Q: The target is Cupin: MAPRSESITGKSFDSPDETRRPFEKGRIDVITVGGLTFYRETLEPGWRWSEHVKPVVGGESCQRFHVKIFLAGRQRIRMDDGTEMEFGPGDVAIMHPGHDAWVVGEEPNVLIELADAVKQQG

The starting nanobody, numbered sequentially along its chain, is: EVQLVESGGGLVKPGGSLRLSCAASGFTLDGKLSAWFRQAPGKEREFVSAIYGDDNTEYADSVKGRFTISRDNAKNSLYLQMNSLRAEDTAVYYCAADKHRNGHDFYDYWGQGTLVTVSS

Backbone model:
Amino acid sequence: MAPRSESITGKSFDSPDETRRPFEKGRIDVITVGGLTFYRETLEPGWRWSEHVKPVVGGESCQRFHVKIFLAGRQRIRMDDGTEMEFGPGDVAIMHPGHDAWVVGEEPNVLIELADAVKQQG
Amino acid sequence: EVQLVESGGGLVKPGGSLRLSCAASGFTLDGKLSAWFRQAPGKEREFVSAIYGDDNTEYADSVKGRFTISRDNAKNSLYLQMNSLRAEDTAVYYCAADKHRNGHDFYDYWGQGTLVTVSS
């Protein structure tokens, strides 16, 4: 009989498995724990996806699905259809494909992202 | 072991067609960003086309209307159909893919490339 209640495991973003800087004005700390991967993004004031990420990854807008949990600072998202929302500390955003995003204000924007979240099938 | 292996390159005349394949092993392409890049001699690597986890696609302006990217999740393979080929399409073509579905990680996996030569 194999035990199902395994030991607790955890990691801290303050001691990440790696830190990447894939684009200007951004830092991504990565942890993998319990087979799940999480990102902590730190984005500087003035960061904008269409200015700092688009030149690296291509495309006219971000086509990724995101689950973002905001910890500090503020971010505004504009969908391709013109809908906009702004998020700050304590907010959770679900972002569907087709958007631009930027840091609002003079404080760094810090958020957690789930690396493998998928849209729920209805 | 993770691998991306490109095939289908070769010599073709201007106006001709080729279909490139990229077989992935050690991870699944389904639900993730996959892309083709190319590098001509003496030039920097450039973006060609991408297919996202939701099957939306993007193309570099220089290939729009001539190239078509697709992914076959059952075969865990990425394809690039190249039509109306021109001399300036001559390059080594690379397959690239994200490790995770929601990537801020920029293209974790790369193949070794397949050469496409467009010449009379």

A: All structures and effects on binding here are a prediction model's estimates, presumably reasonable but not measured.

Q: What does the binder mutation L33D do?

A: Its predicted effect is positive. In CDR1, leucine rests against target R64, whereas aspartate forms a salt bridge with it, so charge pairing probably explains the gain. Binder framework residue F37 also meets target V57, though binder D61 comes near the similarly charged target E60. This variant becomes the template, the best design so far and the basis for comparison.

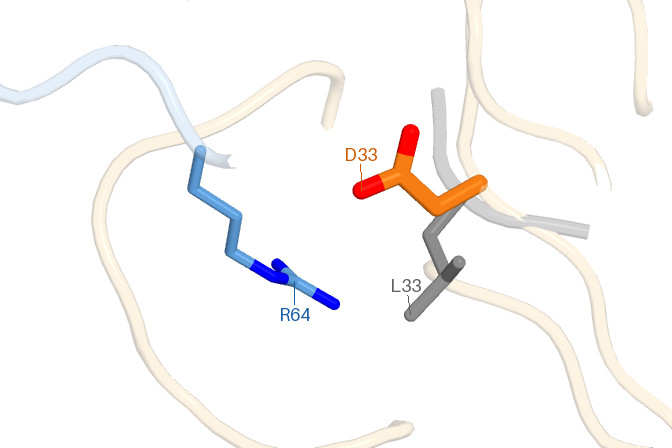
L33D is shown beside target R64, with the old side chain gray, the new one orange and target residues blue. In every panel, a dashed line is a polar contact in that particular model; a bond that most other predictions lack is treated as absent in the text.

Q: What about H100S, in CDR3?

A: It is predicted to be harmful. Histidine lies against target T37, A115 and D116 and hydrogen-bonds to D116. The smaller serine loses that bond and the T37 contact, and binder R101 and N102 lose their bonds to D116 too. Histidine seems to position this stretch of loop, and it stays.

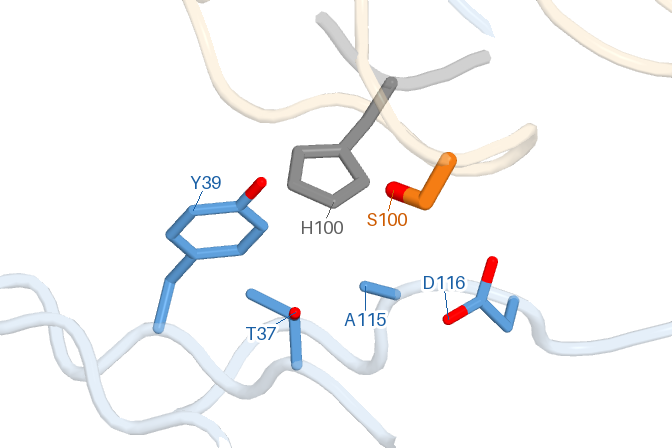
H100S is shown with target T37, Y39, A115 and D116.

Q: How does N56R+H104G fare?

A: The pair is predicted to be helpful, and both mutations enter the template. In CDR2, asparagine has no consistent partner, while the longer arginine hydrogen-bonds to target Q63 and touches P97. In CDR3, glycine gives up histidine's bonds to target Y39 and R64, but binder F106 picks up contacts with both. Removing bulk may let the loop settle differently, though either mutation could account for the gain.

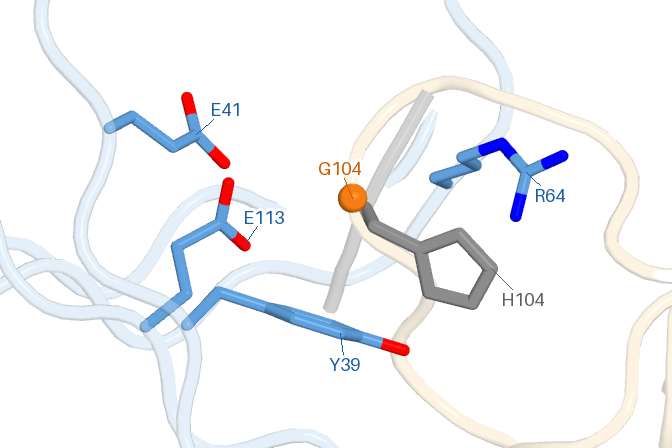
H104G is shown with target Y39, E41, R64 and E113.

Q: And D98S+N102G, both in CDR3?

A: The predicted effect is positive. Serine trades the salt bridge with target R64 for a hydrogen bond. Glycine sheds contacts with target F65 and A117 but keeps the backbone bond to A115, and neighbouring binder G103 gains a backbone bond to target F65. A better main-chain fit may outweigh the losses, although the round cannot separate the mutations. Both are carried forward.

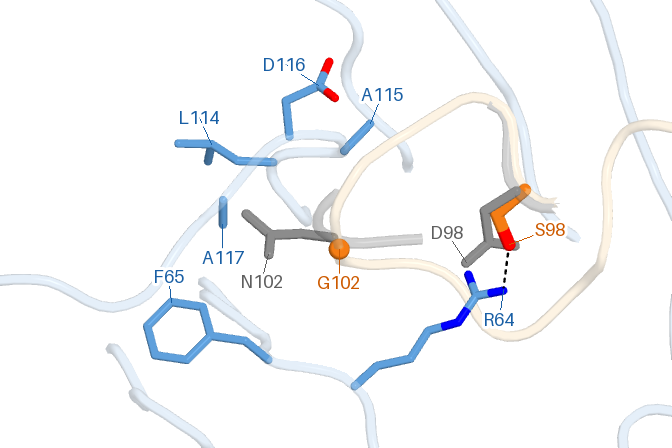
D98S+N102G is shown with target R64, F65 and L114 through A117.

Q: What happens with Y107L?

A: This CDR3 mutation is predicted to be harmful. Tyrosine leans on target V57, in a helix, while leucine only grazes that area. The ring's reach probably matters, and the template keeps tyrosine.

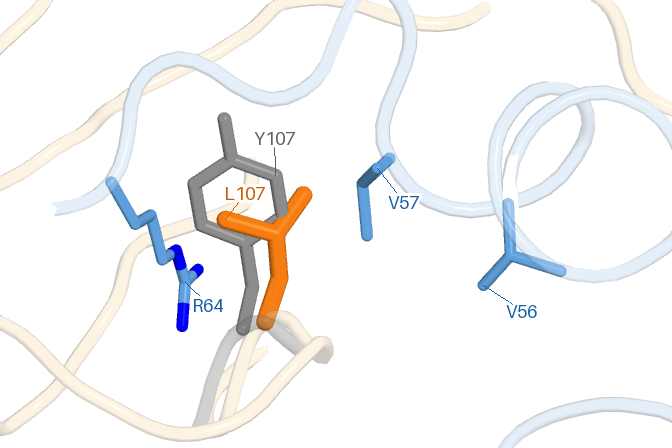
Y107L is shown with target V56, V57 and R64.

Q: What comes of S98E+G104Y?

A: The predicted effect is strongly negative, so neither is kept. Glutamate restores a salt bridge with target R64, and tyrosine hydrogen-bonds to target R20 while touching P22, I28, Y39 and E41. However, the backbone bonds from binder G102 to target A115 and from binder G103 to target F65 disappear as others form. The larger side chains may displace the loop, a cost that added contacts need not repay.

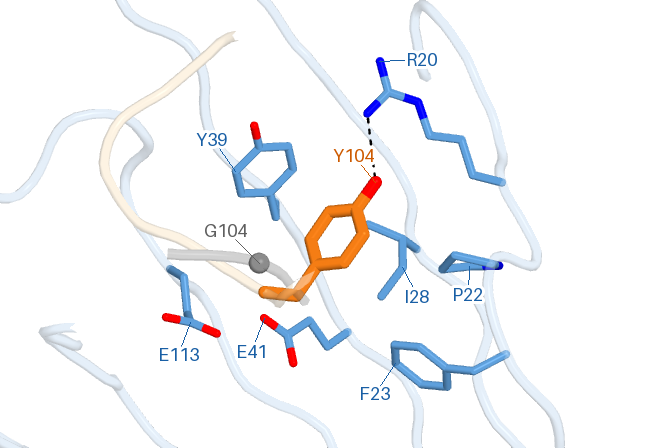
G104Y is shown with target R20, P22, I28, Y39 and E41.

Q: How about D105L, in CDR3?

A: Its predicted effect is negative. Aspartate sits near the acidic target residues E41 and E113, which looks unfavourable, but it also hydrogen-bonds to W49 and touches V53. Leucine instead contacts target I28, Y39 and E41, and binder G104 and F106 lose backbone bonds to target E113 and R64, respectively. Those losses apparently outweigh any relief from repulsion.

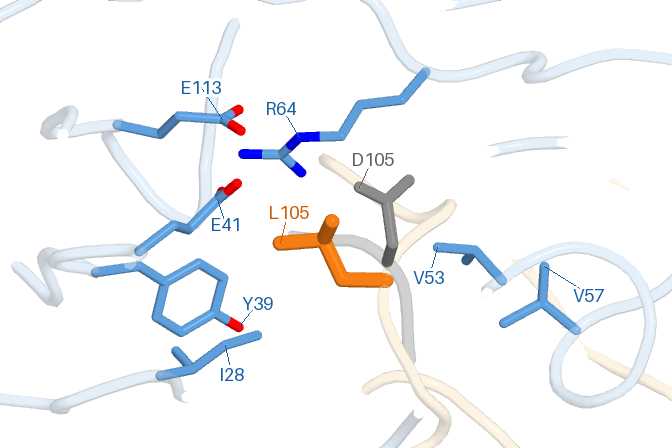
D105L is shown with target I28, Y39, E41, V53 and E113.

Q: What does R101V+D105T do?

A: Together they are predicted to be harmful. Valine preserves this CDR3 position's backbone bond to target D116 but lacks arginine's contact with V118. Threonine touches target W49 without hydrogen-bonding to it. Either loss could matter, and the template stands despite a new salt bridge between binder D108 and target R20.

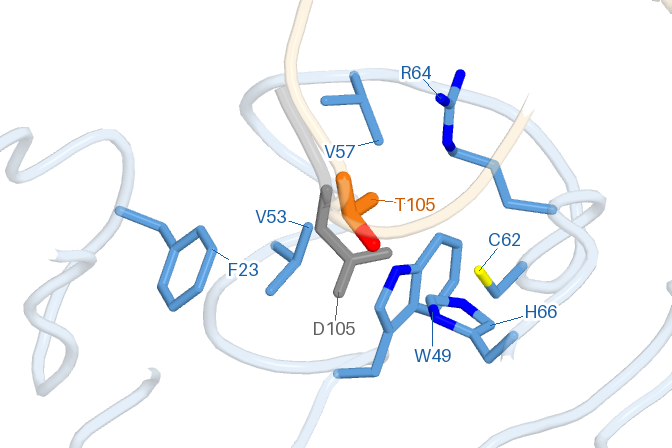
D105T is shown with target F23, W49, V53 and R64.

Q: And E58Y, in CDR2?

A: The predicted effect is negative. Tyrosine retains the contact with target G59 and the bond to the E60 backbone, while removing a like-charge pairing with E60. Binder R101 loses touch with target V118, but the local contacts do not explain the result. Glutamate stays.

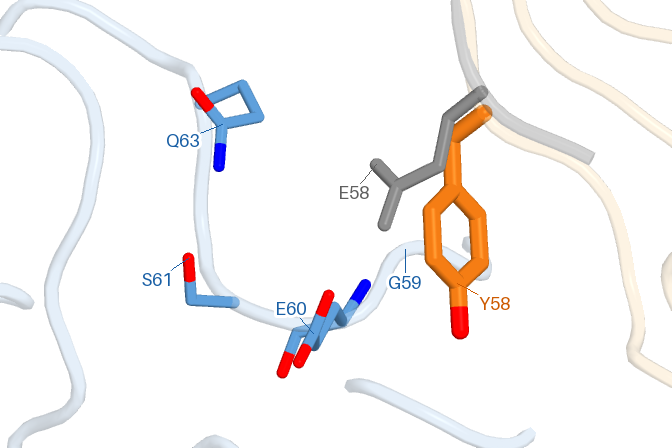
E58Y is shown with target G59, E60, S61 and Q63.

Q: How does the round with Y52F+D105G go?

A: It is predicted to be very harmful. In CDR2, phenylalanine sits against target Q63 as tyrosine does. Glycine loses the hydrogen bond to target W49 and only brushes the nearby surface. That fits the other replacements of binder D105, all of which lose this bond, but a cost from Y52F cannot be excluded.

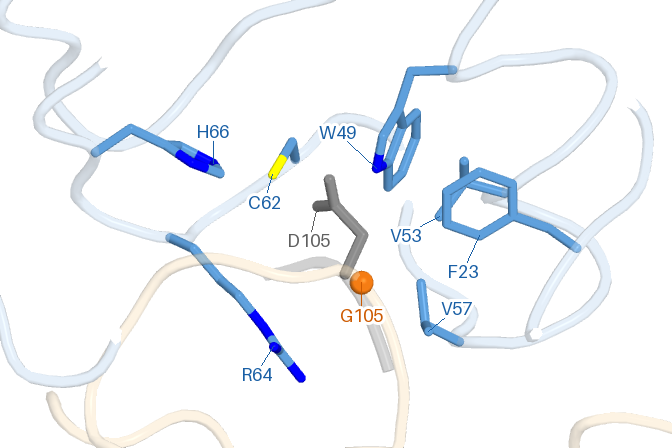
D105G is shown with target F23, W49, V53 and V57.

Q: What about Y52L alone?

A: Its predicted effect is negative. Leucine still touches target Q63, but binder E58 loses its bond to the target E60 backbone, along with the like-charge pairing there. Tyrosine may help hold CDR2 in place, and it remains in the template.

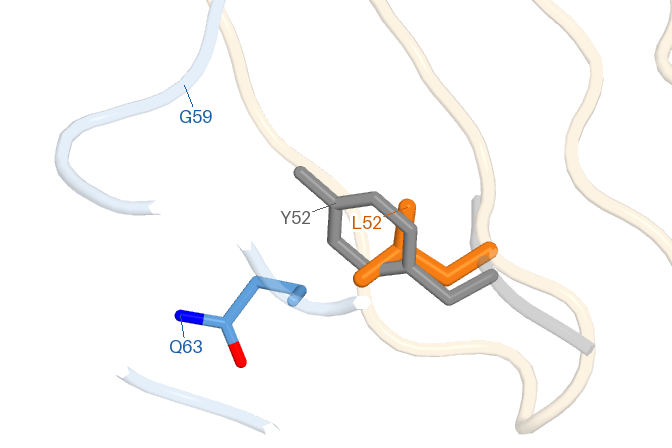
Y52L is shown with target G59 and Q63.

Q: What follows from G103Y+F106E, in CDR3?

A: The predicted effect is strongly negative. Tyrosine reaches target Y39, and its backbone bonds to A115 in place of F65. Glutamate forms a salt bridge with target R20 but gives up phenylalanine's contacts with I28 and Y39 and its backbone bond to R64. A shifted loop, the missing ring or both could be responsible.

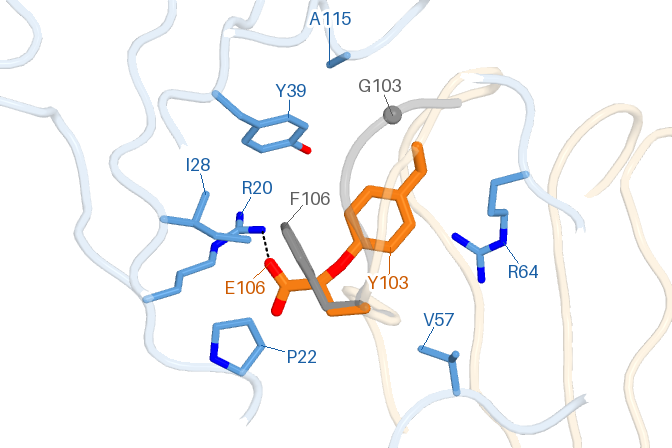
G103Y+F106E is shown with target R20, P22, I28, Y39, R64 and A115.

Q: And F106N by itself?

A: That is predicted to be very harmful. Phenylalanine nestles against target R20, P22, I28 and Y39, whereas the small, polar asparagine hardly engages the target and loses the backbone bond to R64. Binder D108 gains a salt bridge with target R20, to little apparent benefit. This single mutation suggests that the patch needs a large nonpolar partner.

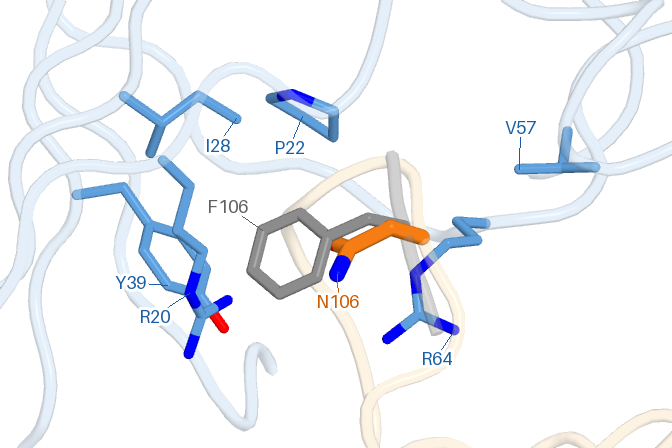
F106N is shown with target R20, P22, I28, Y39 and R64.

Q: What does G102A+Y107F do?

A: It is predicted to be harmless, with no clear gain, so the template is unchanged. Alanine keeps the backbone bond to target A115 and adds contacts with R64, F65 and A117, although binder H100 and R101 lose some contact with target D116. Phenylalanine still leans on target V57, suggesting that the ring matters more than the hydroxyl.

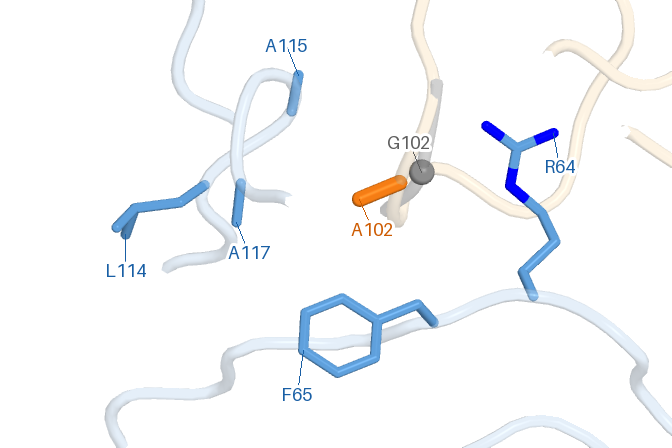
G102A is shown with target R64, F65, A115 and A117.

Q: How about H100Y+G103A?

A: For this pair the predicted effect is strongly negative. Tyrosine hydrogen-bonds to target T37 instead of D116. Alanine touches target Y39, E113 and A115 but loses glycine's backbone bonds to R64 and F65. Even a methyl group may disturb the loop here, though neither mutation is tested alone.

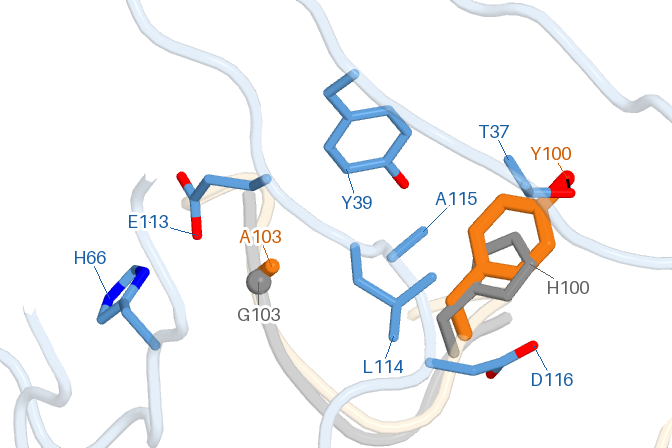
H100Y+G103A is shown with target T37, Y39, E113, A115 and D116.

Q: And R56V+F106Q?

A: The combination is predicted to be harmful. Valine loses arginine's hydrogen bond to target Q63, and glutamine leaves phenylalanine's patch for target V57 and R64. Both losses plausibly contribute, but the contacts do not explain why the penalty is milder than with F106N.

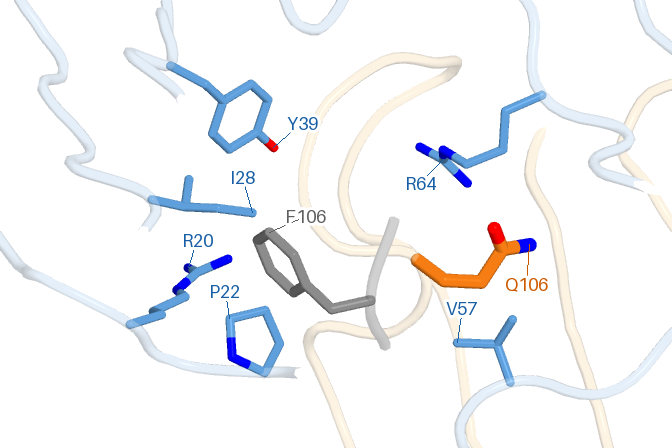
F106Q is shown with target R20, P22, I28, Y39, V57 and R64.

Q: Which design ranks best overall?

A: The template carrying L33D+N56R+D98S+N102G+H104G. Relative to the start, the predicted effect is strongly positive, and the modelled interface is moderately confident. Its sequence is: EVQLVESGGGLVKPGGSLRLSCAASGFTLDGKDSAWFRQAPGKEREFVSAIYGDDRTEYADSVKGRFTISRDNAKNSLYLQMNSLRAEDTAVYYCAASKHRGGGDFYDYWGQGTLVTVSS

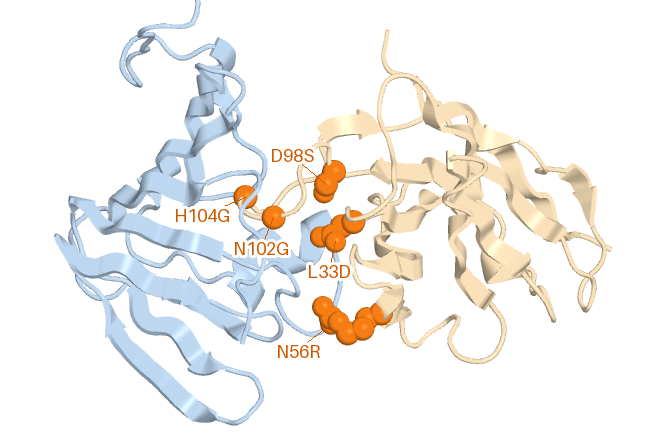
The whole complex is shown with the target pale blue, the binder pale orange and side chains that differ from the start as orange spheres.

Q: What does this target want from a binder?

A: The predictions favor an acidic side chain at binder position 33, facing target R64, and small residues at 102 to 104, whose backbone bonds to target R64, F65, E113 and A115. Glycine suits that stretch, with alanine apparently tolerated at 102. They also favor aromatic rings: binder F106 against target R20, P22, I28 and Y39, tyrosine or phenylalanine at 107 against target V57, and binder Y52 against target Q63.

Among polar contacts, they favor binder H100 with target D116, binder D105 with target W49, and binder E58 with the target E60 backbone. Binder R56 and S98 bond to target Q63 and R64, respectively, though their support comes only from paired mutations.

The predictions argue against shrinking binder H100, making 106 polar and, on paired evidence, enlarging 103 or 104. They also discourage replacing binder E58 or D105 merely because a like charge is nearby.